User: An arginine on a loop of the oxoglutarate dehydrogenase inhibitor from Corynebacterium glutamicum faces the heavy chain of this antibody Fv. How does the Fv meet it and the surrounding site?

Target: SDNNGTPEPQVETTSVFRADLLKEMESSTGTAPASTGAENLPAGSALLVVKRGPNAGARFLLDQPTTTAGRHPESDIFLDDVTVSRRHAEFRINEGEFEVVDVGSLNGTYVNREPRNAQVMQTGDEIQIGKFRLVFLAGPAE

Starting Fv: VH: QVQLVQSGAEVKKPGASVKVSCKASGYTFTDPAMNWVRQAPGQGLEWMGEIDFDDGSTYYDEKFQGRVTMTRDTSISTAYMELSRLRSDDTAVYYCARILSDSDPSFLYWGQGTTVTVSS VL: DIQMTQSPSFLSASVGDRVTITCRASQSVDFLLAWYQQKPEKAPKRLIYKASNLDSGVPSRFSGSGSGTEFTLTISSLQPEDFATYYCQQSLSDPPTFGQGTKLEIK

Computed backbone of the complex, before any changes:
């Protein structure tokens, strides 16, 4: 479906990892590396890491009830490739579970190579959105 | 049991091409990709790329783009890796490798390796 | 690309010794780190996956630990069959990359 005609809202990039959260965790451990694993995140949050795609290695924090993913510049996770629908998928947190939901994408959303309309994710799951492959890493349980 | 059996050793001149095969048998894989990894003499391991057995799609490491072609024949459960315009520094053992599942993405299954020697 | 650096590159030890090999990643790989053993003219054999999980059939003297950017493979009591080259490998993001290897030799 077309998203044309929607007013273009103020865009803040969410395609990169939230550096201030990682910086705080690095300070608490006293180590030099800027990057830390999901186990060092606040309880109830998670990471998506780009395994494959134009920006492999990029990290996205999942700490909101809904995090949008797509090629639209207003997406919380901006995946800039023609294989990604403008509104492709959402990552949802509900009662401590993390779920990926396909929101009408052209090419589908795959979890561990299986097409899914919706799927509760487990640490290590691979999510495919267009040519991007993302790895889901759950943080500490609440 | 799970086996990945590769074609035999090859000796090639610079500028030639080599095509290595890898036949899979045994256990059912949940991940359809065949990965290719090479190891030059006395050196470490270097991932080259993968081919999806189900849809034939490929993803190559940047350094091999334009020289590597991966194909497969699902009727005989065989993947192929072809490397063109060979140079002496392509001398290596070439391995096929597979993971058990996406949730455990490291290489559990390895072929026996195919030695490719490139010399003038 | 995520660079993986092992230390030491060479290690000489005696049967019965406790051996420690470290692997450092240029950025966090979380727990998606594997260890392989490779003997001359053989394919690598996976020992450890997801940083600390021992593969079936691997002796309990092998263990792995760490997360993020620093990982350790430990052999608690070295046996004659453990003389080999050991590699770490990250599988968080493509390309999967390997450490340069640690050659473990008998003293």
């Amino acid at each position: 479906s077309d998203n044309n005609g929607t007013p273009e809202p103020q865009v803040e990039t969410t395609s990169v990892f939230r550096a201030d959260l990682l910086k705080e965790m690095e300070s608490s451990t006293g180590t030099a590396p800027a990057s830390t694993g999901a186990e060092n995140l606040p309880a109830g949050s998670a990471l998506l890491v780009v395994k494959r795609g134009p920006n492999a290695g990029a990290r996205f924090l999942l700490d909101q009830p809904t995090t949008t993913a797509g090629r639209h510049p207003e997406s919380d996770i901006f995946l800039d490739d023609v294989t990604v629908s403008r509104r492709h998928a959402e990552f949802r947190i509900n009662e401590g579970e993390f779920e990926v939901v396909d929101v009408g994408s052209l090419n589908g959303t795959y979890v561990n190579r299986e097409p899914r309309n919706a799927q509760v994710m487990q640490t290590g799951d691979e999510i495919q959105i267009g040519k991007f492959r993302l790895v889901f890493l759950a943080g500490p349980a609440e | 049991q799970v086996q990945l059996v590769q074609s035999g050793a090859e000796v090639k001149k610079p500028g030639a091409s080599v095509k290595v095969s890898c036949k899979a048998s045994g256990y059912t894989f949940t991940d359809p990709a065949m990965n290719w990894v090479r190891q030059a003499p006395g050196q470490g391991l270097e991932w080259m790329g993968e081919i999806d057995f189900d849809d034939g799609s490929t993803y190559y490491d940047e350094k091999f783009q334009g020289r590597v072609t991966m194909t497969r024949d699902t009727s005989i459960s065989t993947a192929y890796m072809e490397l063109s315009r060979l140079r002496s520094d392509d001398t290596a053992v070439y391995y096929c490798a597979r993971i058990l599942s996406d949730s455990d993405p490291s290489f559990l299954y390895w072929g026996q390796g195919t030695t490719v020697t490139v010399s003038s | 690309d995520i660079q993986m650096t092992q230390s030491p590159s060479f290690l000489s030890a005696s049967v019965g010794d406790r051996v420690t090999i470290t692997c450092r990643a240029s950025q966090s790989v979380d727990f998606l780190l594997a260890w392989y053993q490779q003997k001359p003219e053989k394919a690598p054999k996976r020992l450890i996956y997801k940083a600390s999980n021992l593969d079936s059939g691997v002796p309990s003297r092998f263990s792995g630990s760490g997360s993020g950017t620093e990982f350790t493979l430990t052999i608690s009591s070295l046996q004659p069959e453990d003389f080999a080259t050991y590699y770490c490998q990250q599988s968080l993001s493509d390309p999967p990359t390997f450490g340069q290897g640690t050659k473990l030799e008998i003293k």

Model: That is Arg113, which pairs with H:Asp52. Nearby, L:Asp94 forms salt bridges with Lys51 and Arg52, and L:Leu92 rests against Val49 and Val135. H: and L: mark the heavy and light chains, unprefixed residues are the target's, and numbering is sequential along each chain. Every structure and outcome here is a computed prediction, not a laboratory measurement.

User: What does H:Ala33Asp do in CDR-H1?

Model: The mutant ties with the parent, meaning the best design so far. Alanine has no steady contact, while aspartate forms a salt bridge with Arg113, perhaps redundant beside H:Asp52. Only substitutions that beat the parent are kept.

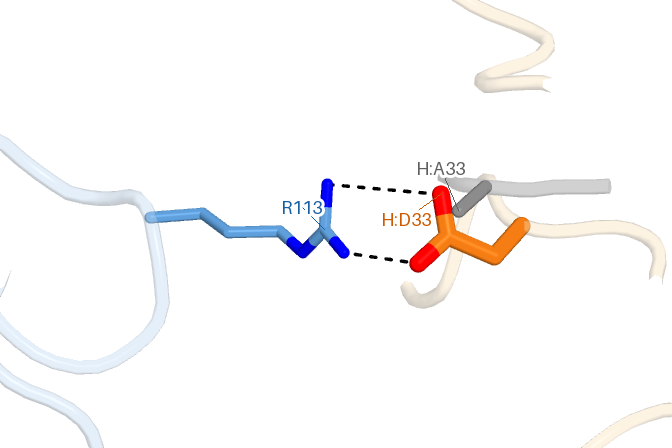
H:Ala33Asp beside Arg113, with the old side chain gray, the new one orange and target residues blue. Throughout, dashed lines are the polar contacts of just the one model drawn; the text counts only contacts that most of the models share.

User: And L:Phe31Tyr in CDR-L1?

Model: The score is about unchanged. Both rings touch Thr123, and tyrosine also reaches Leu137 without evident benefit.

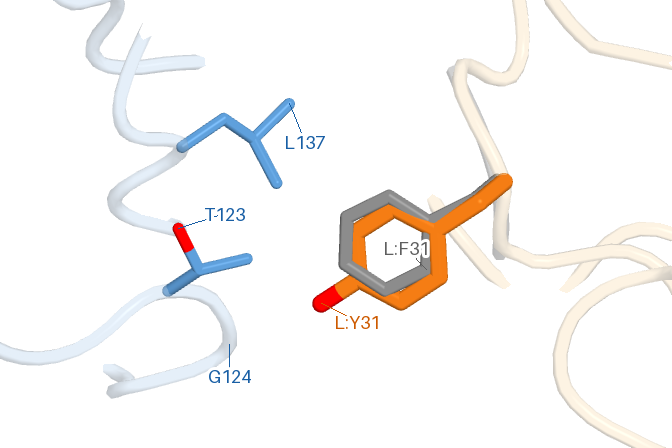
L:Phe31Tyr with Thr123, Gly124 and Leu137.

User: What about H:Ala33Asp + L:Ser93Ile?

Model: This mutant is far superior by the score and becomes the parent. Aspartate again pairs with Arg113. In CDR-L3, serine lies against Lys51, whereas isoleucine settles onto Val49 and Gly57. Since the aspartate alone changes little, the gain probably comes from isoleucine covering this nonpolar patch, although the two may cooperate.

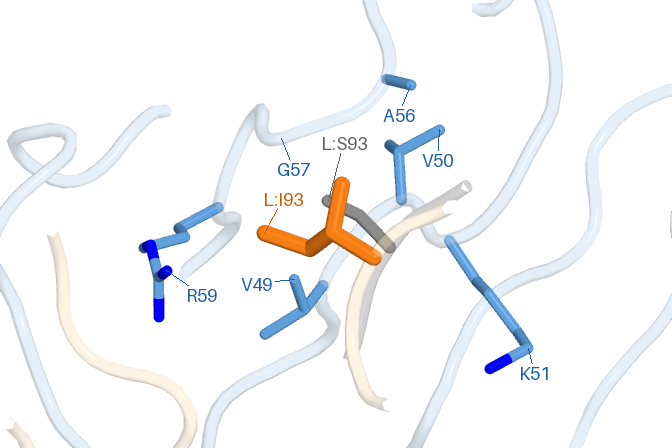
L:Ser93Ile near Val49, Lys51 and Gly57.

User: How does L:Ser28Asn fare?

Model: It is level with the parent. This CDR-L1 position keeps its backbone hydrogen bond to Arg59, and asparagine adds a hydrogen bond to Glu39 and contact with Gly37. L:Ile93 loses Gly57, possibly offsetting those additions.

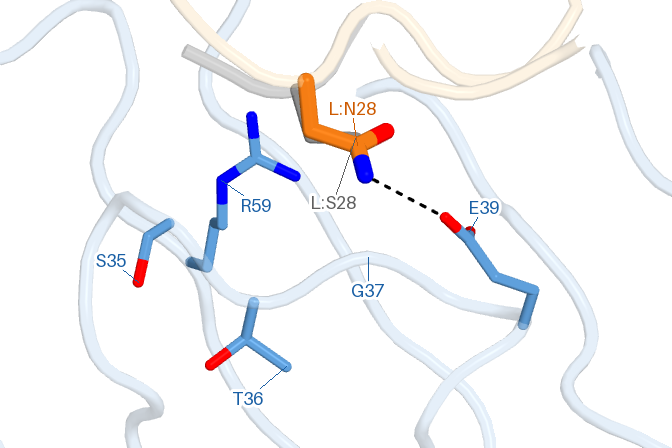
L:Ser28Asn with Gly37, Glu39 and Arg59.

User: What happens with H:Asp102Tyr in CDR-H3?

Model: It is slightly superior by the score and is kept. Aspartate forms a salt bridge with Arg113 but sits close to the negative Glu126. Tyrosine lies against Asn112 and Arg113, so relief from repulsion may just outweigh the lost bridge.

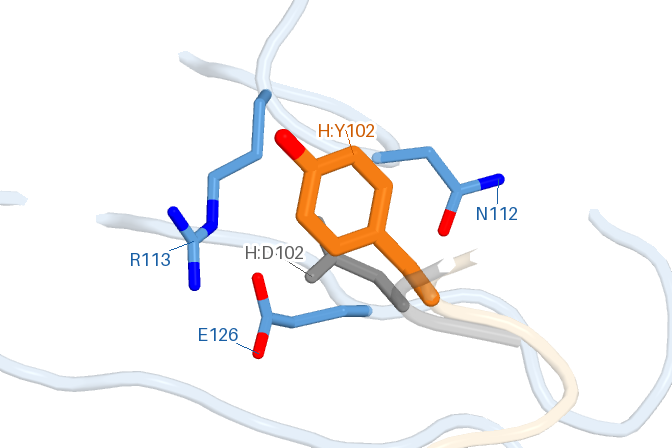
H:Asp102Tyr among Asn112, Arg113 and Glu126.

User: And lengthening an acid, with H:Asp33Glu?

Model: The result is a tie. Glutamate only grazes Arg113, where aspartate makes a salt bridge, again suggesting that this bridge contributes little.

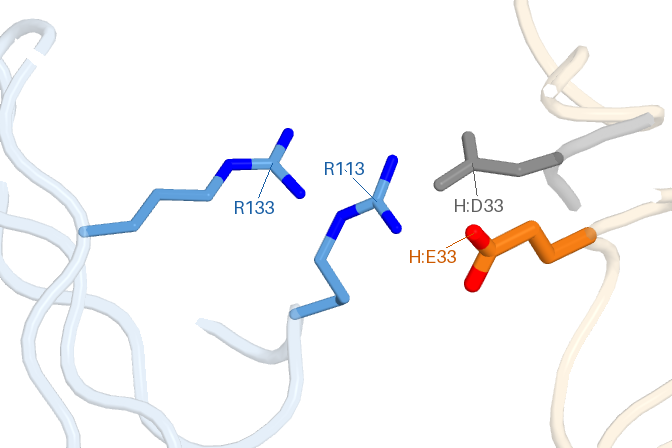
H:Asp33Glu near Arg113 and Arg133.

User: What does L:Asp94Tyr do?

Model: By the score it is inferior, so aspartate stays. Tyrosine keeps this CDR-L3 position's backbone-to-backbone hydrogen bond with Lys51 and touches both Lys51 and Arg52, but the salt bridges to both disappear. The backbone hydrogen bonds from L:Ser91 and L:Leu92 to Lys51 go too. These basic residues appear to prefer a countercharge to a ring.

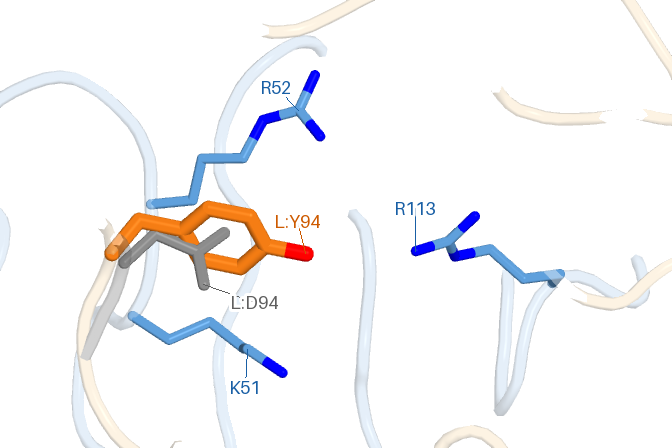
L:Asp94Tyr with Lys51, Arg52 and Arg113, the old binder overlaid on the new pose.

User: How about H:Asp33Tyr?

Model: It scores about the same as the parent. Tyrosine trades the salt bridge for contact with Arg113 and Arg133 and a hydrogen bond to the latter. H:Asp54 now pairs with Arg113, which may compensate.

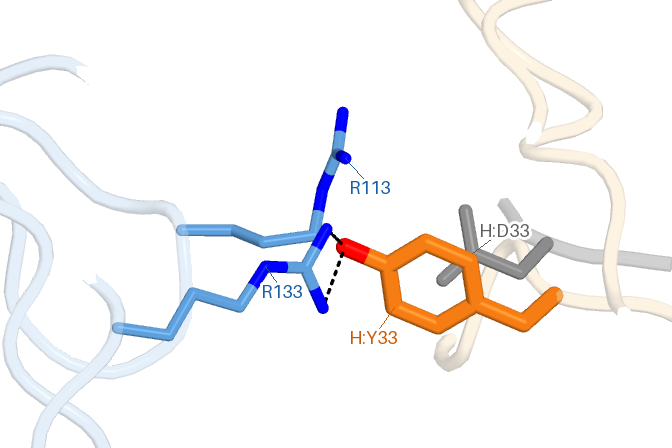
H:Asp33Tyr beside Arg113 and Arg133.

User: And L:Ser91Glu + L:Asp94Glu, both in CDR-L3?

Model: The pair is inferior by the score and is dropped. L:Glu91 loses serine's backbone hydrogen bond to Lys51, hardly reaching that residue. L:Glu94 keeps its backbone bond and the Arg52 salt bridge but loses the bridge to Lys51. Longer acids may fit poorly around the lysine, though neither substitution can be blamed alone.

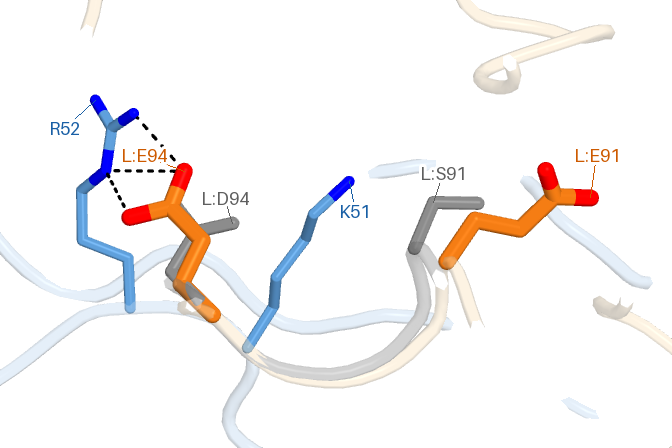
L:Ser91Glu + L:Asp94Glu with Lys51 and Arg52.

User: What comes of H:Tyr102Gln?

Model: There is no appreciable change. Glutamine touches Glu126 instead of Asn112 and Arg113. Lys51 also loses its salt bridge with L:Asp94 and its hydrogen bond with L:Leu92, so those particular links seem dispensable here.

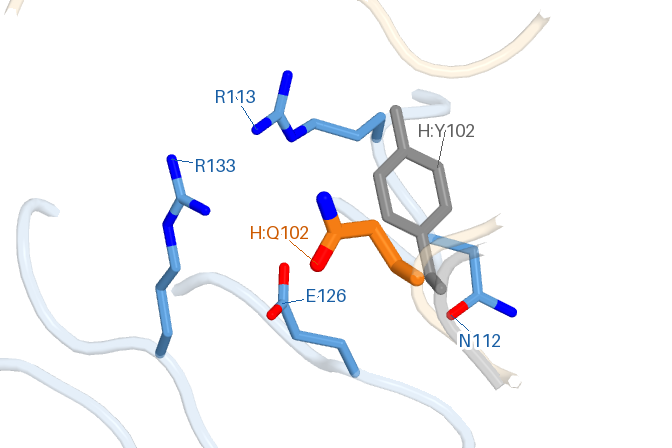
H:Tyr102Gln near Asn112, Arg113 and Glu126.

User: What about H:Tyr102Glu + L:Ile93Ser?

Model: This mutant is far inferior by the score, and the parent stands. Glutamate keeps tyrosine's contacts and pairs with Arg113, but returns a negative charge beside Glu126. Serine gives up Val49 and Gly57 and merely brushes Val50 and Lys51. Both repulsion and lost nonpolar contact could contribute, and their shares cannot be separated.

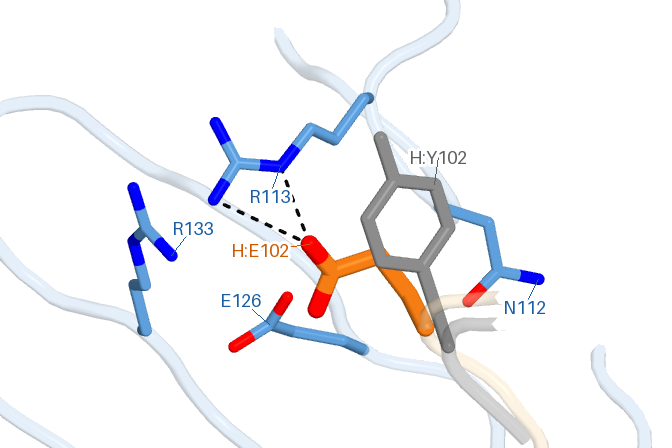
H:Tyr102Glu with Asn112, Arg113 and Glu126.

User: And H:Tyr102Trp?

Model: Tryptophan is inferior by the score and is not kept. It retains contact with Asn112 and Arg113 and adds a hydrogen bond to the Asn112 backbone. However, L:Ile93 loses Val49 and Gly57, and L:Phe31 loses Thr123. The larger ring may shift the light chain off its contacts.

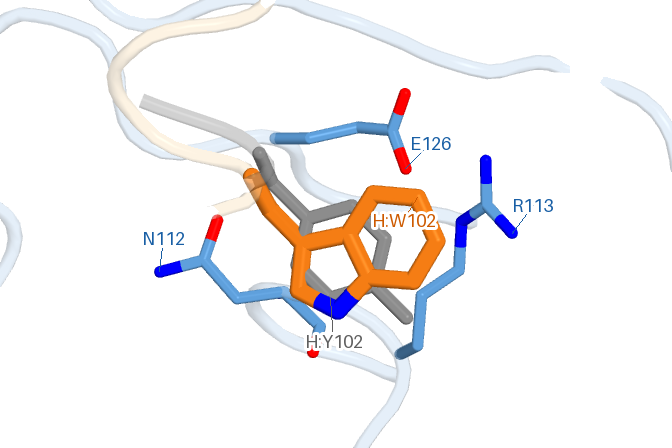
H:Tyr102Trp beside Asn112, Arg113 and Glu126.

User: How does H:Glu50Asp do in CDR-H2?

Model: Slightly superior by the score, it becomes the parent. Glutamate forms salt bridges with Arg52 and Arg133, while aspartate pairs only with Arg52. Elsewhere, L:Gln27 gains a hydrogen bond to Arg59. The contacts do not clearly explain this small gain.

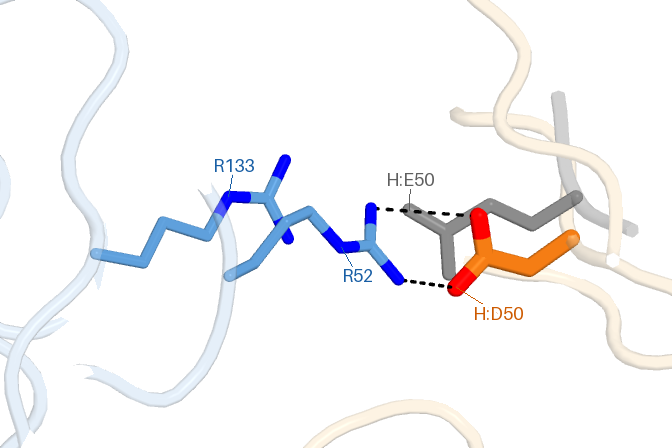
H:Glu50Asp with Arg52 and Arg133.

User: What does H:Tyr102Pro do?

Model: Proline is superior by the score and is carried forward. It touches Asn112 and Arg113, as tyrosine does, and adds Glu126 without bringing a charge. Arg113 also gains a salt bridge with H:Asp31 and contact with H:Pro32. A compact residue may let CDR-H1 close around the arginine.

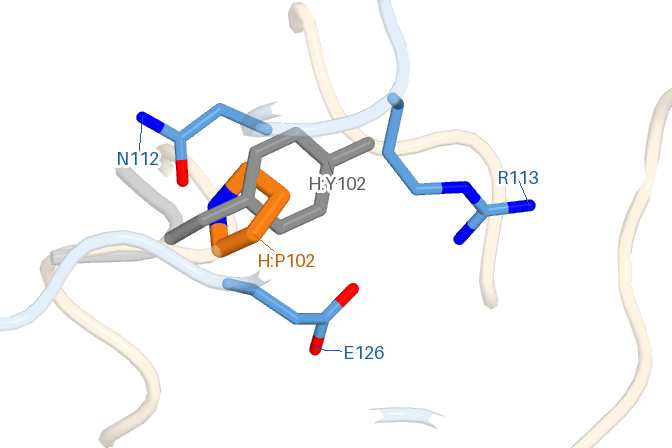
H:Tyr102Pro among Asn112, Arg113 and Glu126.

User: And L:Leu92Ser in CDR-L3?

Model: The mutant is on a par with the parent. Leucine rests on Val49 and Val135, whereas serine only skims Lys51 and Val135. A new salt bridge between L:Asp30 and Arg59, with less repulsion from Glu39, may make up the loss.

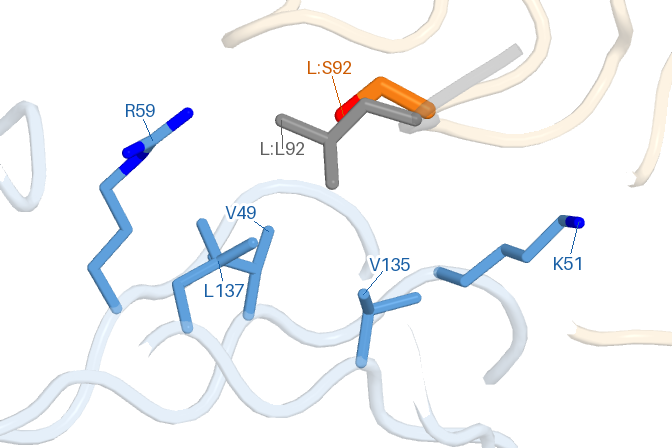
L:Leu92Ser near Val49, Lys51 and Val135.

User: What about H:Thr30Ser in CDR-H1?

Model: The score hardly moves. Threonine scarcely reaches Arg113, and serine is similarly marginal to Asn112 and Arg113, so removing the methyl group probably disturbs little.

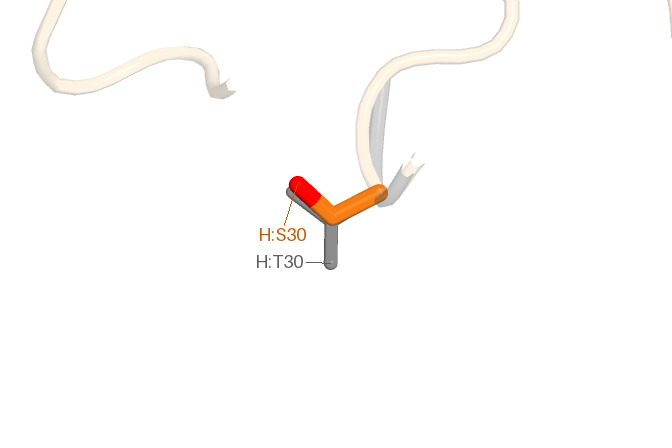
H:Thr30Ser, with no target residue close enough to draw.

User: And H:Pro102Val?

Model: It ties, so proline stays. Valine keeps Arg113 and Glu126 but not Asn112. This suggests that small size and neutrality matter more than proline's rigid ring.

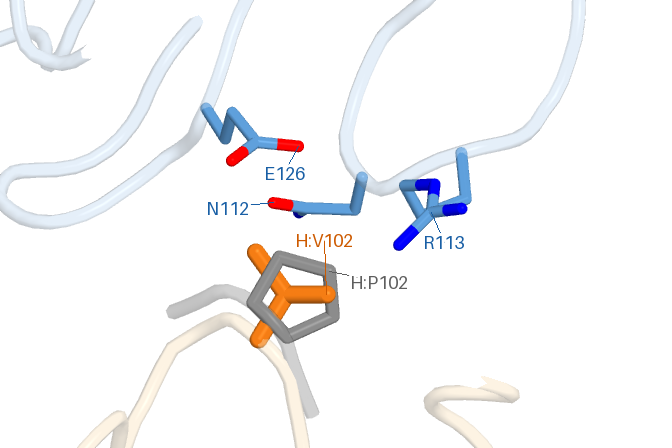
H:Pro102Val with Asn112, Arg113 and Glu126.

User: Which design is best overall?

Model: The one carrying H:Ala33Asp + H:Glu50Asp + H:Asp102Pro + L:Ser93Ile. It is far superior to the start by the score, and its interface is predicted with confidence.

Its sequence: VH: QVQLVQSGAEVKKPGASVKVSCKASGYTFTDPDMNWVRQAPGQGLEWMGDIDFDDGSTYYDEKFQGRVTMTRDTSISTAYMELSRLRSDDTAVYYCARILSPSDPSFLYWGQGTTVTVSS VL: DIQMTQSPSFLSASVGDRVTITCRASQSVDFLLAWYQQKPEKAPKRLIYKASNLDSGVPSRFSGSGSGTEFTLTISSLQPEDFATYYCQQSLIDPPTFGQGTKLEIK

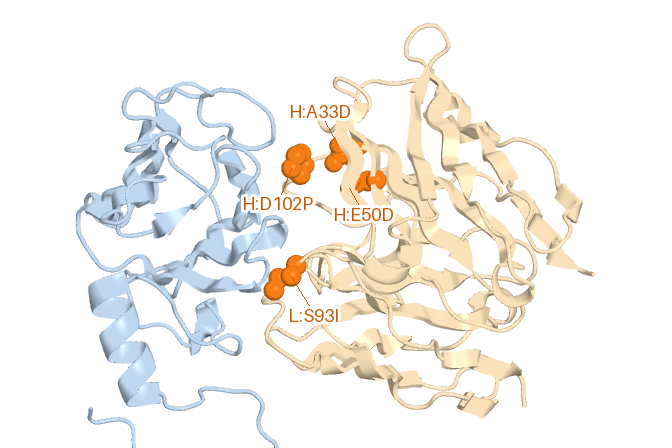
The whole final complex, with the target pale blue, the binder pale orange and side chains that differ from the start as orange spheres.

User: So what does this target want from a binder?

Model: The predictions favor a hydrophobic side chain at L:93, such as isoleucine, over Val49 and Gly57. The largest swings both involve this position, though always alongside another substitution. They also favor aspartate at L:94 facing Lys51 and Arg52, with L:Ser91 holding its backbone hydrogen bond to Lys51. At H:50, aspartate has a slight edge over glutamate as a partner for Arg52. At H:102, a compact, uncharged residue such as proline or valine fits best against Arg113 and Glu126.

Heavy-chain acids surround Arg113, but H:33 tolerates varied side chains, and the substitutions at H:30, L:28, L:31 and L:92 make little difference. The predictions argue against an acid or tryptophan at H:102, tyrosine at L:94, glutamates together at L:91 and L:94, and probably serine at L:93.